The target is an HD domain-containing protein with the sequence: MLIVAIFSFLFSYVTRLDRENCINNYFTGLFHDLPEVLTRDIINPVKKSVKGLDELIKDYEVEEMEKKIYKLIPEGWQNDIRMFTEDEFSDTSKRNGELVKAADDLAAFIEAYLALKNGIKNEDLIYAKNKLTRKYKSRNIAGINFGEIYADFD

The starting design is a 66-residue minibinder: SEMKIFLEIIKKQIEKMIEFLIKQIKEEEKNGKGDDDEIKAKKKIIKFFLKLLKEVTEMIKEEEQQ

Predicted structure:
Amino acid sequence: MLIVAIFSFLFSYVTRLDRENCINNYFTGLFHDLPEVLTRDIINPVKKSVKGLDELIKDYEVEEMEKKIYKLIPEGWQNDIRMFTEDEFSDTSKRNGELVKAADDLAAFIEAYLALKNGIKNEDLIYAKNKLTRKYKSRNIAGINFGEIYADFD
Amino acid sequence: SEMKIFLEIIKKQIEKMIEFLIKQIKEEEKNGKGDDDEIKAKKKIIKFFLKLLKEVTEMIKEEEQQ
Repeated sequence: MLIVAIFSFLFSYVTRLDRENCINNYFTGLFHDLPEVLTRDIINPVKKSVKGLDELIKDYEVEEMEKKIYKLIPEGWQNDIRMFTEDEFSDTSKRNGELVKAADDLAAFIEAYLALKNGIKNEDLIYAKNKLTRKYKSRNIAGINFGEIYADFD
Repeated sequence: SEMKIFLEIIKKQIEKMIEFLIKQIKEEEKNGKGDDDEIKAKKKIIKFFLKLLKEVTEMIKEEEQQ
């Protein structure tokens, strides 16, 4: 998702991460939801109703990536794509998953913010927006004050 | 440098997102369907992206000095 990629890169750059981390975080943000494209039509209604389903969906997404996507890409790209789509929010020496998660959460907040102001009154959107606001109200990651970022939308 | 190239790409991507939001606001205003809250929200998002553009422009200048 492009907006997540932009935020992930800029957060990485501002916090002085090296070039490899900045680029890896960009592409992690860009591709982290690629497996969801493979499952979105079948699983969307069920995701909301079943506890523990997120882990089962993640396993299924990995299987679908193996079957459908990795066959289409050069072998030299496969390890990079796995890093971007599997454990995308975990930290490694080459990728900062905490910053990618913060970028993804900010993107979700902006989407919910716009949808609610567009007259779509959905209790799930209100809950998600409020949960993200609370999560980041006092949060500082590597010197980035996320409370100030979220306050721009007050 | 490779970082400058990336920053220039990101700048273009942000510019395109701003253009898309402006087009949506113009369409909403022309149709008389402009909900003040919806247009204000899009303007806040545009303002946020304009702040990012300013920062990215400074980052590009710093990369040019290296």

The site is helical and largely hydrophobic. The binder's first helix lies against target I6, F9, Y13, R19 and Y26, while its second covers target F7, L10, I110, Y113, L114 and F153. All structures and binding effects described here are computed and await experimental confirmation. Substitutions are always in the binder, and the starting sequence is the first working design.

## Design 1

The substitutions are F to Y at position 6, I to Y at 14, E to T at 38 and A to V at 41. The predicted hold on the target is far looser. Binder F6 originally rests against target F9, I23, Y26 and F27, where an added hydroxyl may fit poorly, although no reliable pose emerges to confirm this.

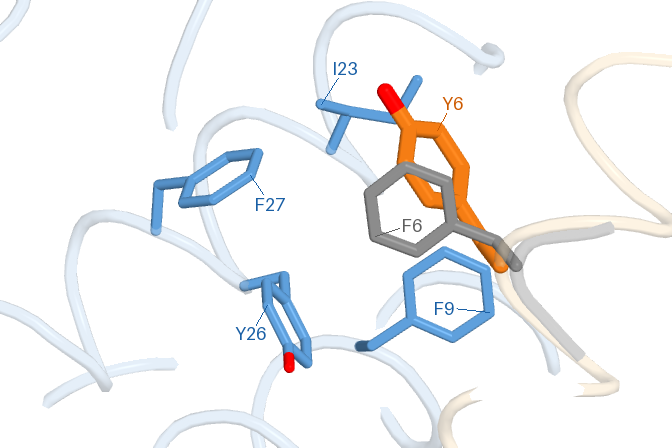
F to Y at position 6, overlaid on the earlier pose, with the old side chain gray, the new orange, and target F9, I23, Y26 and F27 blue. In every panel, a dashed line is a polar contact in that particular model; the text goes by what most predictions agree on, which may be fewer bonds.

## Design 2

M to K at position 17, A to S at 41, M to L at 59 and E to W at 63 send predicted binding sharply down. The variant's placement is uncertain. Plausible costs include a charge beside target I6 and loss of the glutamate that hydrogen-bonds to target Y13.

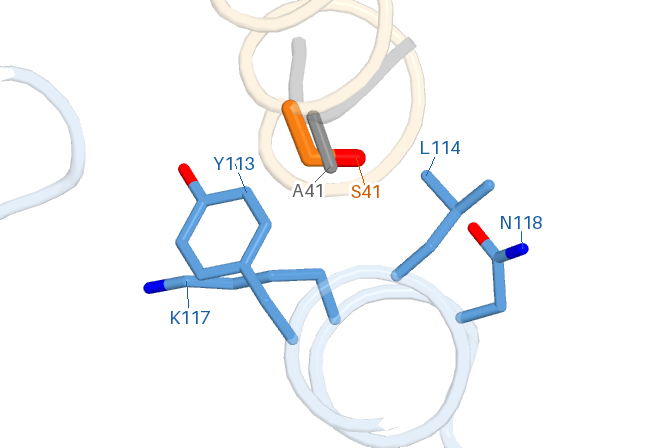
A to S at position 41, beside target Y113, L114 and K117.

## Design 3

For D to P at position 37, F to L at 48, K to Q at 51 and L to H at 52, the prediction is a large loss of affinity. The new contacts are unresolved, but the substitutions alter two hydrophobic partners of target F7 and remove the charge that pairs with target D152.

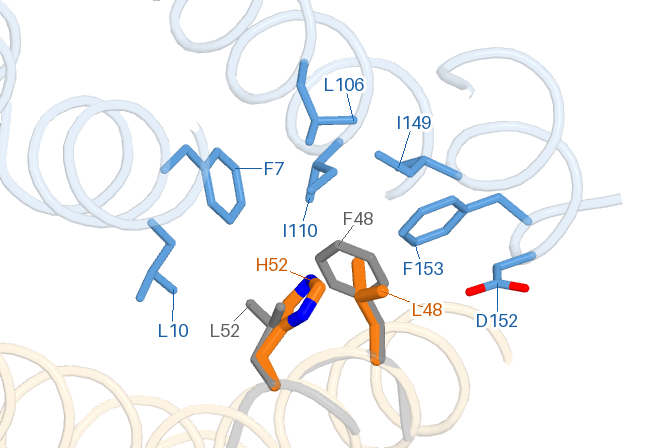
F to L at position 48 and L to H at 52, overlaid on the earlier pose near target F7, L10 and F153.

## Design 4

With E to D at position 2, L to F at 7, K to E at 42 and V to S at 56 in place, modelled binding is much weaker than for the working design. No dependable complex results. The shorter aspartate may struggle to reach target R19, and serine offers target L10 little hydrophobic surface.

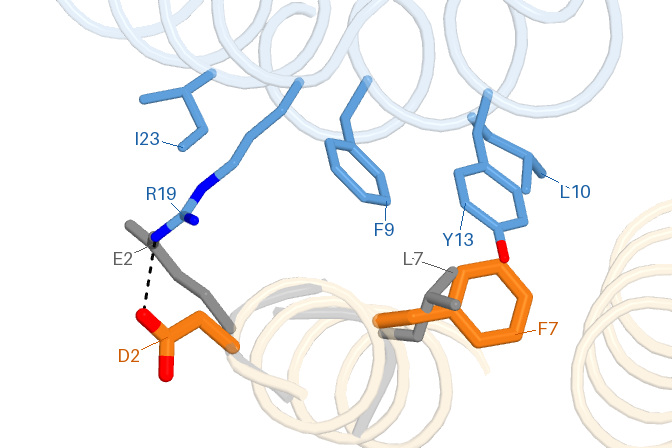
L to F at position 7 and E to D at 2, near target F9, Y13 and R19.

## Design 5

E to R at position 2, Q to V at 13, E to I at 38 and E to Q at 63 amount to a major predicted downgrade. Although the geometry is unsettled, arginine would bring a like charge to target R19, and valine cannot reproduce the side-chain hydrogen bond to target Y26.

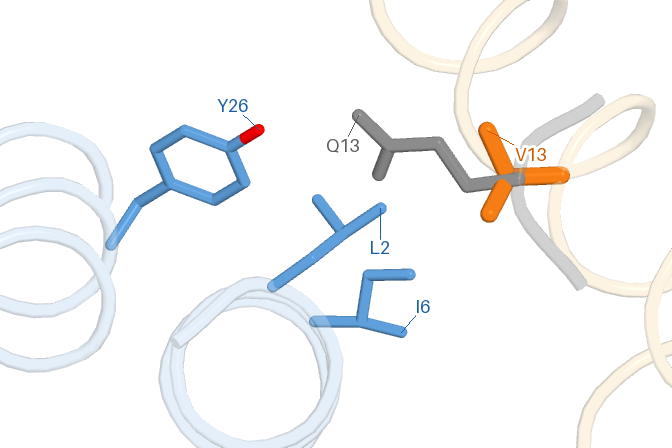
Q to V at position 13, with target L2, I6 and Y26.

## Design 6

For the variant carrying M to Y at position 3, F to W at 6, F to R at 48 and M to F at 59, computed affinity falls steeply. It has no trustworthy pose. Larger rings may crowd target F9 and Y13, while arginine would introduce charge among target F7, I149 and F153.

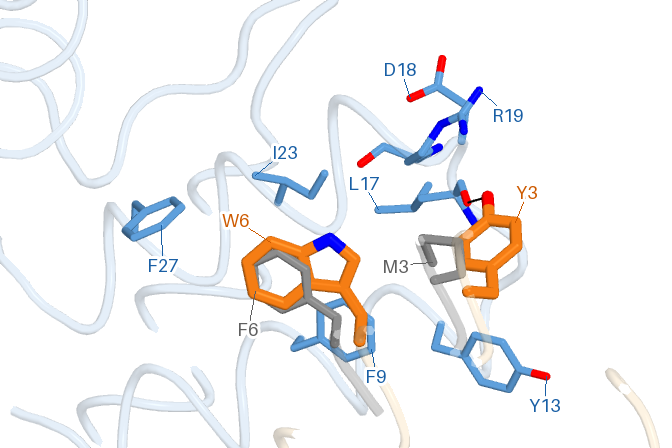
M to Y at position 3 and F to W at 6, near target F9, Y13 and I23.

## Design 7

The changes are E to A at position 2, I to V at 14, D to G at 37 and F to Y at 48. The modelled hold loosens. Binder Y48 keeps the old ring's partners and adds target L106, but A2 forfeits the salt bridge to target R19, and V14 only grazes target I6. These losses may outweigh the gain.

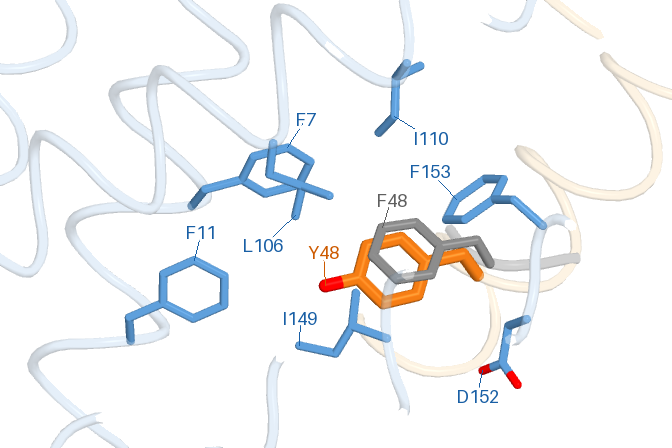
F to Y at position 48, among target F7, L106, I149 and F153.

## Design 8

L to K at position 7, F to E at 49 and E to A at 62 take predicted binding far below the working design's. The binder cannot be placed reliably. Charges replace hydrophobic groups facing target F9 and Y13 at position 7, and target I3 and F7 at 49, and burying them is probably costly.

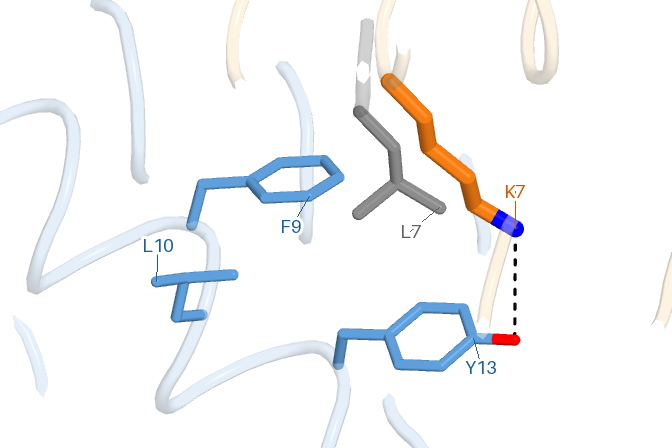
L to K at position 7, beside target F9, L10 and Y13.

## Design 9

For I to L at position 14, D to E at 37 and I to Y at 45, the predicted outcome is a large loss of affinity. Binder L14 still meets target I6, whereas Y45 trades target Y113 for F153. The first helix gains contacts near target L2, I3 and I6 but loses those with I23 and F27, suggesting that the bulky ring shifts the binder.

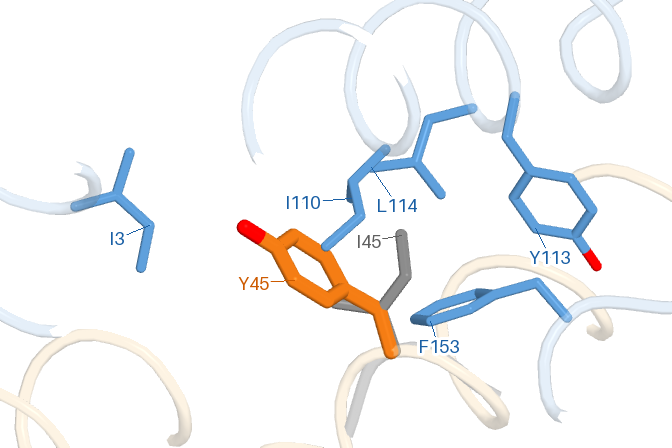
I to Y at position 45, with target I110, Y113, L114 and F153.

## Design 10

With M to F at position 17, V to Y at 56, E to Q at 62 and E to Y at 63, binding is expected to be much weaker. Rings may be too bulky against target I6, L10 and Y13, but without a credible pose this remains conjecture.

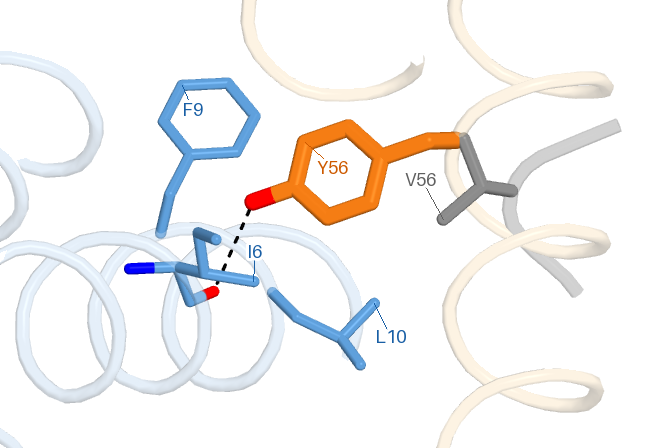
V to Y at position 56, near target I6, F9 and L10.

## Design 11

D to Q at position 37, K to L at 44, M to W at 59 and E to Y at 63 constitute a severe downgrade in computed binding. The bound arrangement is unclear. Leucine cannot inherit lysine's hydrogen bond to the target D154 backbone, and the new rings may compete for space around target Y13.

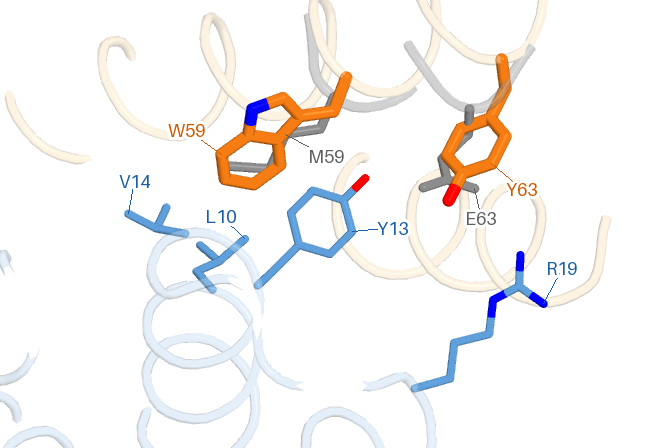
M to W at position 59 and E to Y at 63, near target L10, Y13 and V14.

## Design 12

For the variant with F to M at position 6, D to A at 37, A to G at 41 and K to Q at 44, predicted affinity rises. All four substitutions enter the working design.

Binder Q44 lies against target Y113 and F153 and hydrogen-bonds to the backbone of D152 instead of D154. Binder M6 retains target F9 and Y26 but releases I23 and F27. Binder G41 only brushes target Y113, L114 and K117, and binder K42 loses its packing against L114. A flexible chain at 6 and less bulk at 41 may help the helices settle, although no substitution can be credited alone.

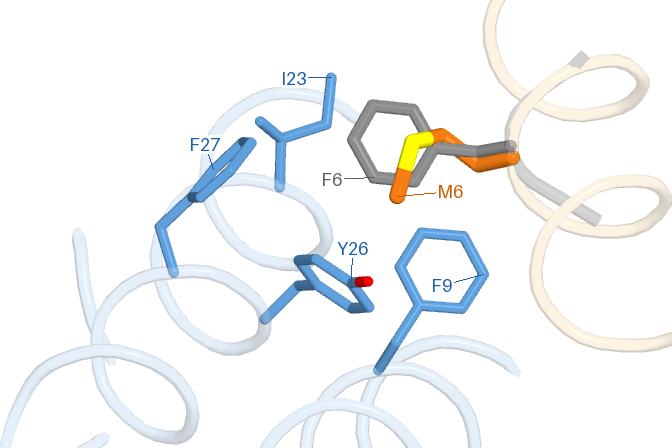
F to M at position 6, with target F9, I23, Y26 and F27.

## Design 13

The substitutions are Q to E at position 13, F to Q at 49 and L to Y at 52. The predicted hold is looser than the new working design's. Binder E13 preserves its contacts, including the hydrogen bond to target Y26, but Q49 leaves target I3 and F7, and Y52 keeps target F7 while losing L10. Reduced hydrophobic coverage is a likely cause, despite binder F48 gaining target I110 and D152.

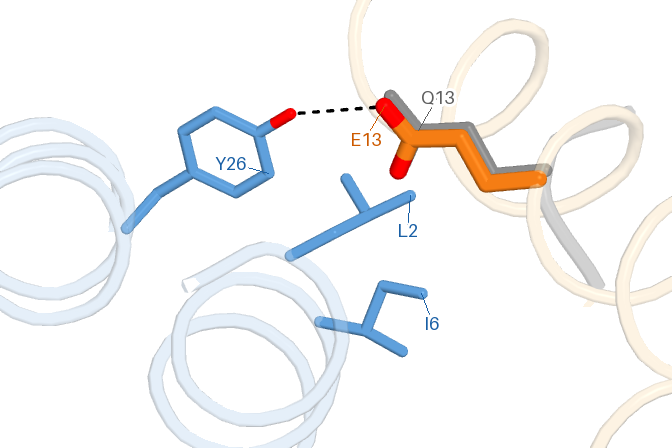
Q to E at position 13, with target L2, I6 and Y26.

## Design 14

K to R at position 30, K to Q at 40 and I to V at 45 move predicted binding up, and all three are carried forward. Positions 30 and 40 make no lasting target contact before or after. Binder V45 keeps target I110, Y113 and L114 while giving up F153, and binder F48 now reaches I110. The smaller branched side chain may make room for that ring, though indirect effects of the other substitutions cannot be excluded.

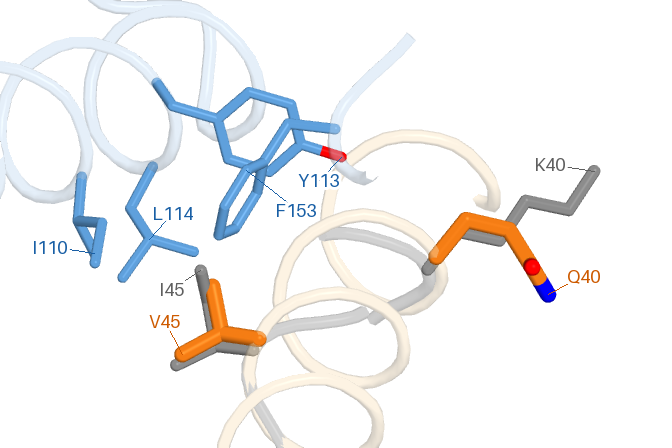
I to V at position 45 and K to Q at 40, with target I110, Y113, L114 and F153.

## Design 15

For M to Q at position 6, K to H at 42 and F to M at 48, a large loss of affinity is predicted. Binder Q6 exchanges target Y26 for I23, H42 stays peripheral, and M48 no longer reaches target I149. The salt bridge from binder K51 to target D152 also disappears. Polarity at 6 and the missing ring at 48 may both contribute.

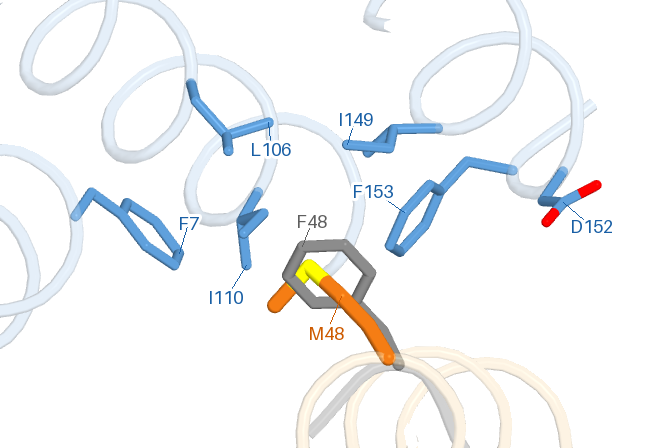
F to M at position 48, among target F7, I110, I149 and F153.

## Design 16

With F to L at position 49, L to M at 52 and E to V at 55 in place, modelled binding is much weaker. Binder M52 adds target L10 and V55 skims target V14, but L49 loses target I3 and F7. Elsewhere, binder E63 stops packing against target Y13. New hydrophobic contacts apparently fail to compensate for the lost phenylalanine.

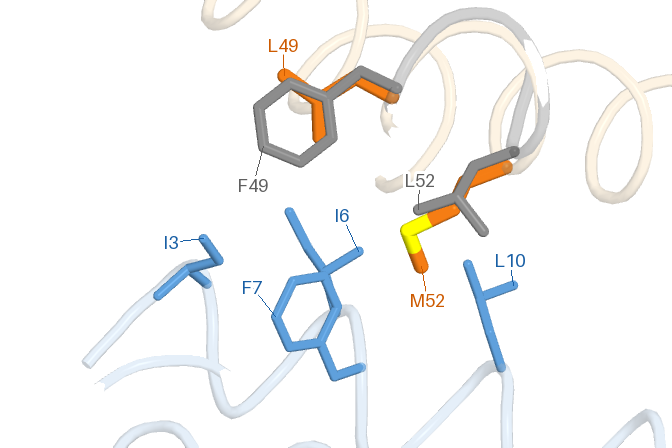
L to M at position 52 and F to L at 49, near target I3, F7 and L10.

## The resulting interface

Design 14, which includes the substitutions of design 12, is the best overall and is predicted to bind far better than the start. Its sequence is: SEMKIMLEIIKKQIEKMIEFLIKQIKEEERNGKGDDAEIQGKKQVIKFFLKLLKEVTEMIKEEEQQ

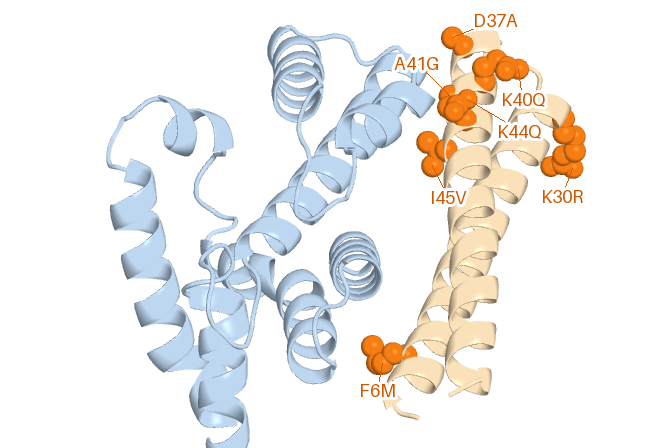
The final complex, with the target pale blue, the binder pale orange and side chains that differ from the start as orange spheres.

The predictions favor a hydrophobic face spread over both binder helices. On the first, M3, M6, L7 and I10 surround target F9, while I14 and M17 cover target I6. On the second, F48 sits among target F7, I110, I149 and F153, and F49 and L52 also engage target F7. Every design replacing either binder phenylalanine, F48 or F49, fares worse. The favored combinations have flexible methionine at 6, glycine at 41, neutral glutamine at 44 and compact valine at 45. They also retain salt bridges from binder E2 and K51 to target R19 and D152, and hydrogen bonds from binder Q13 and E63 to target Y26 and Y13, respectively.

The predictions disfavor charged or polar groups within the hydrophobic face, larger aromatic side chains at 6, 45, 56 or 59, and removal of the flanking salt bridges. Because every design changes several residues, these preferences are inferences from combinations.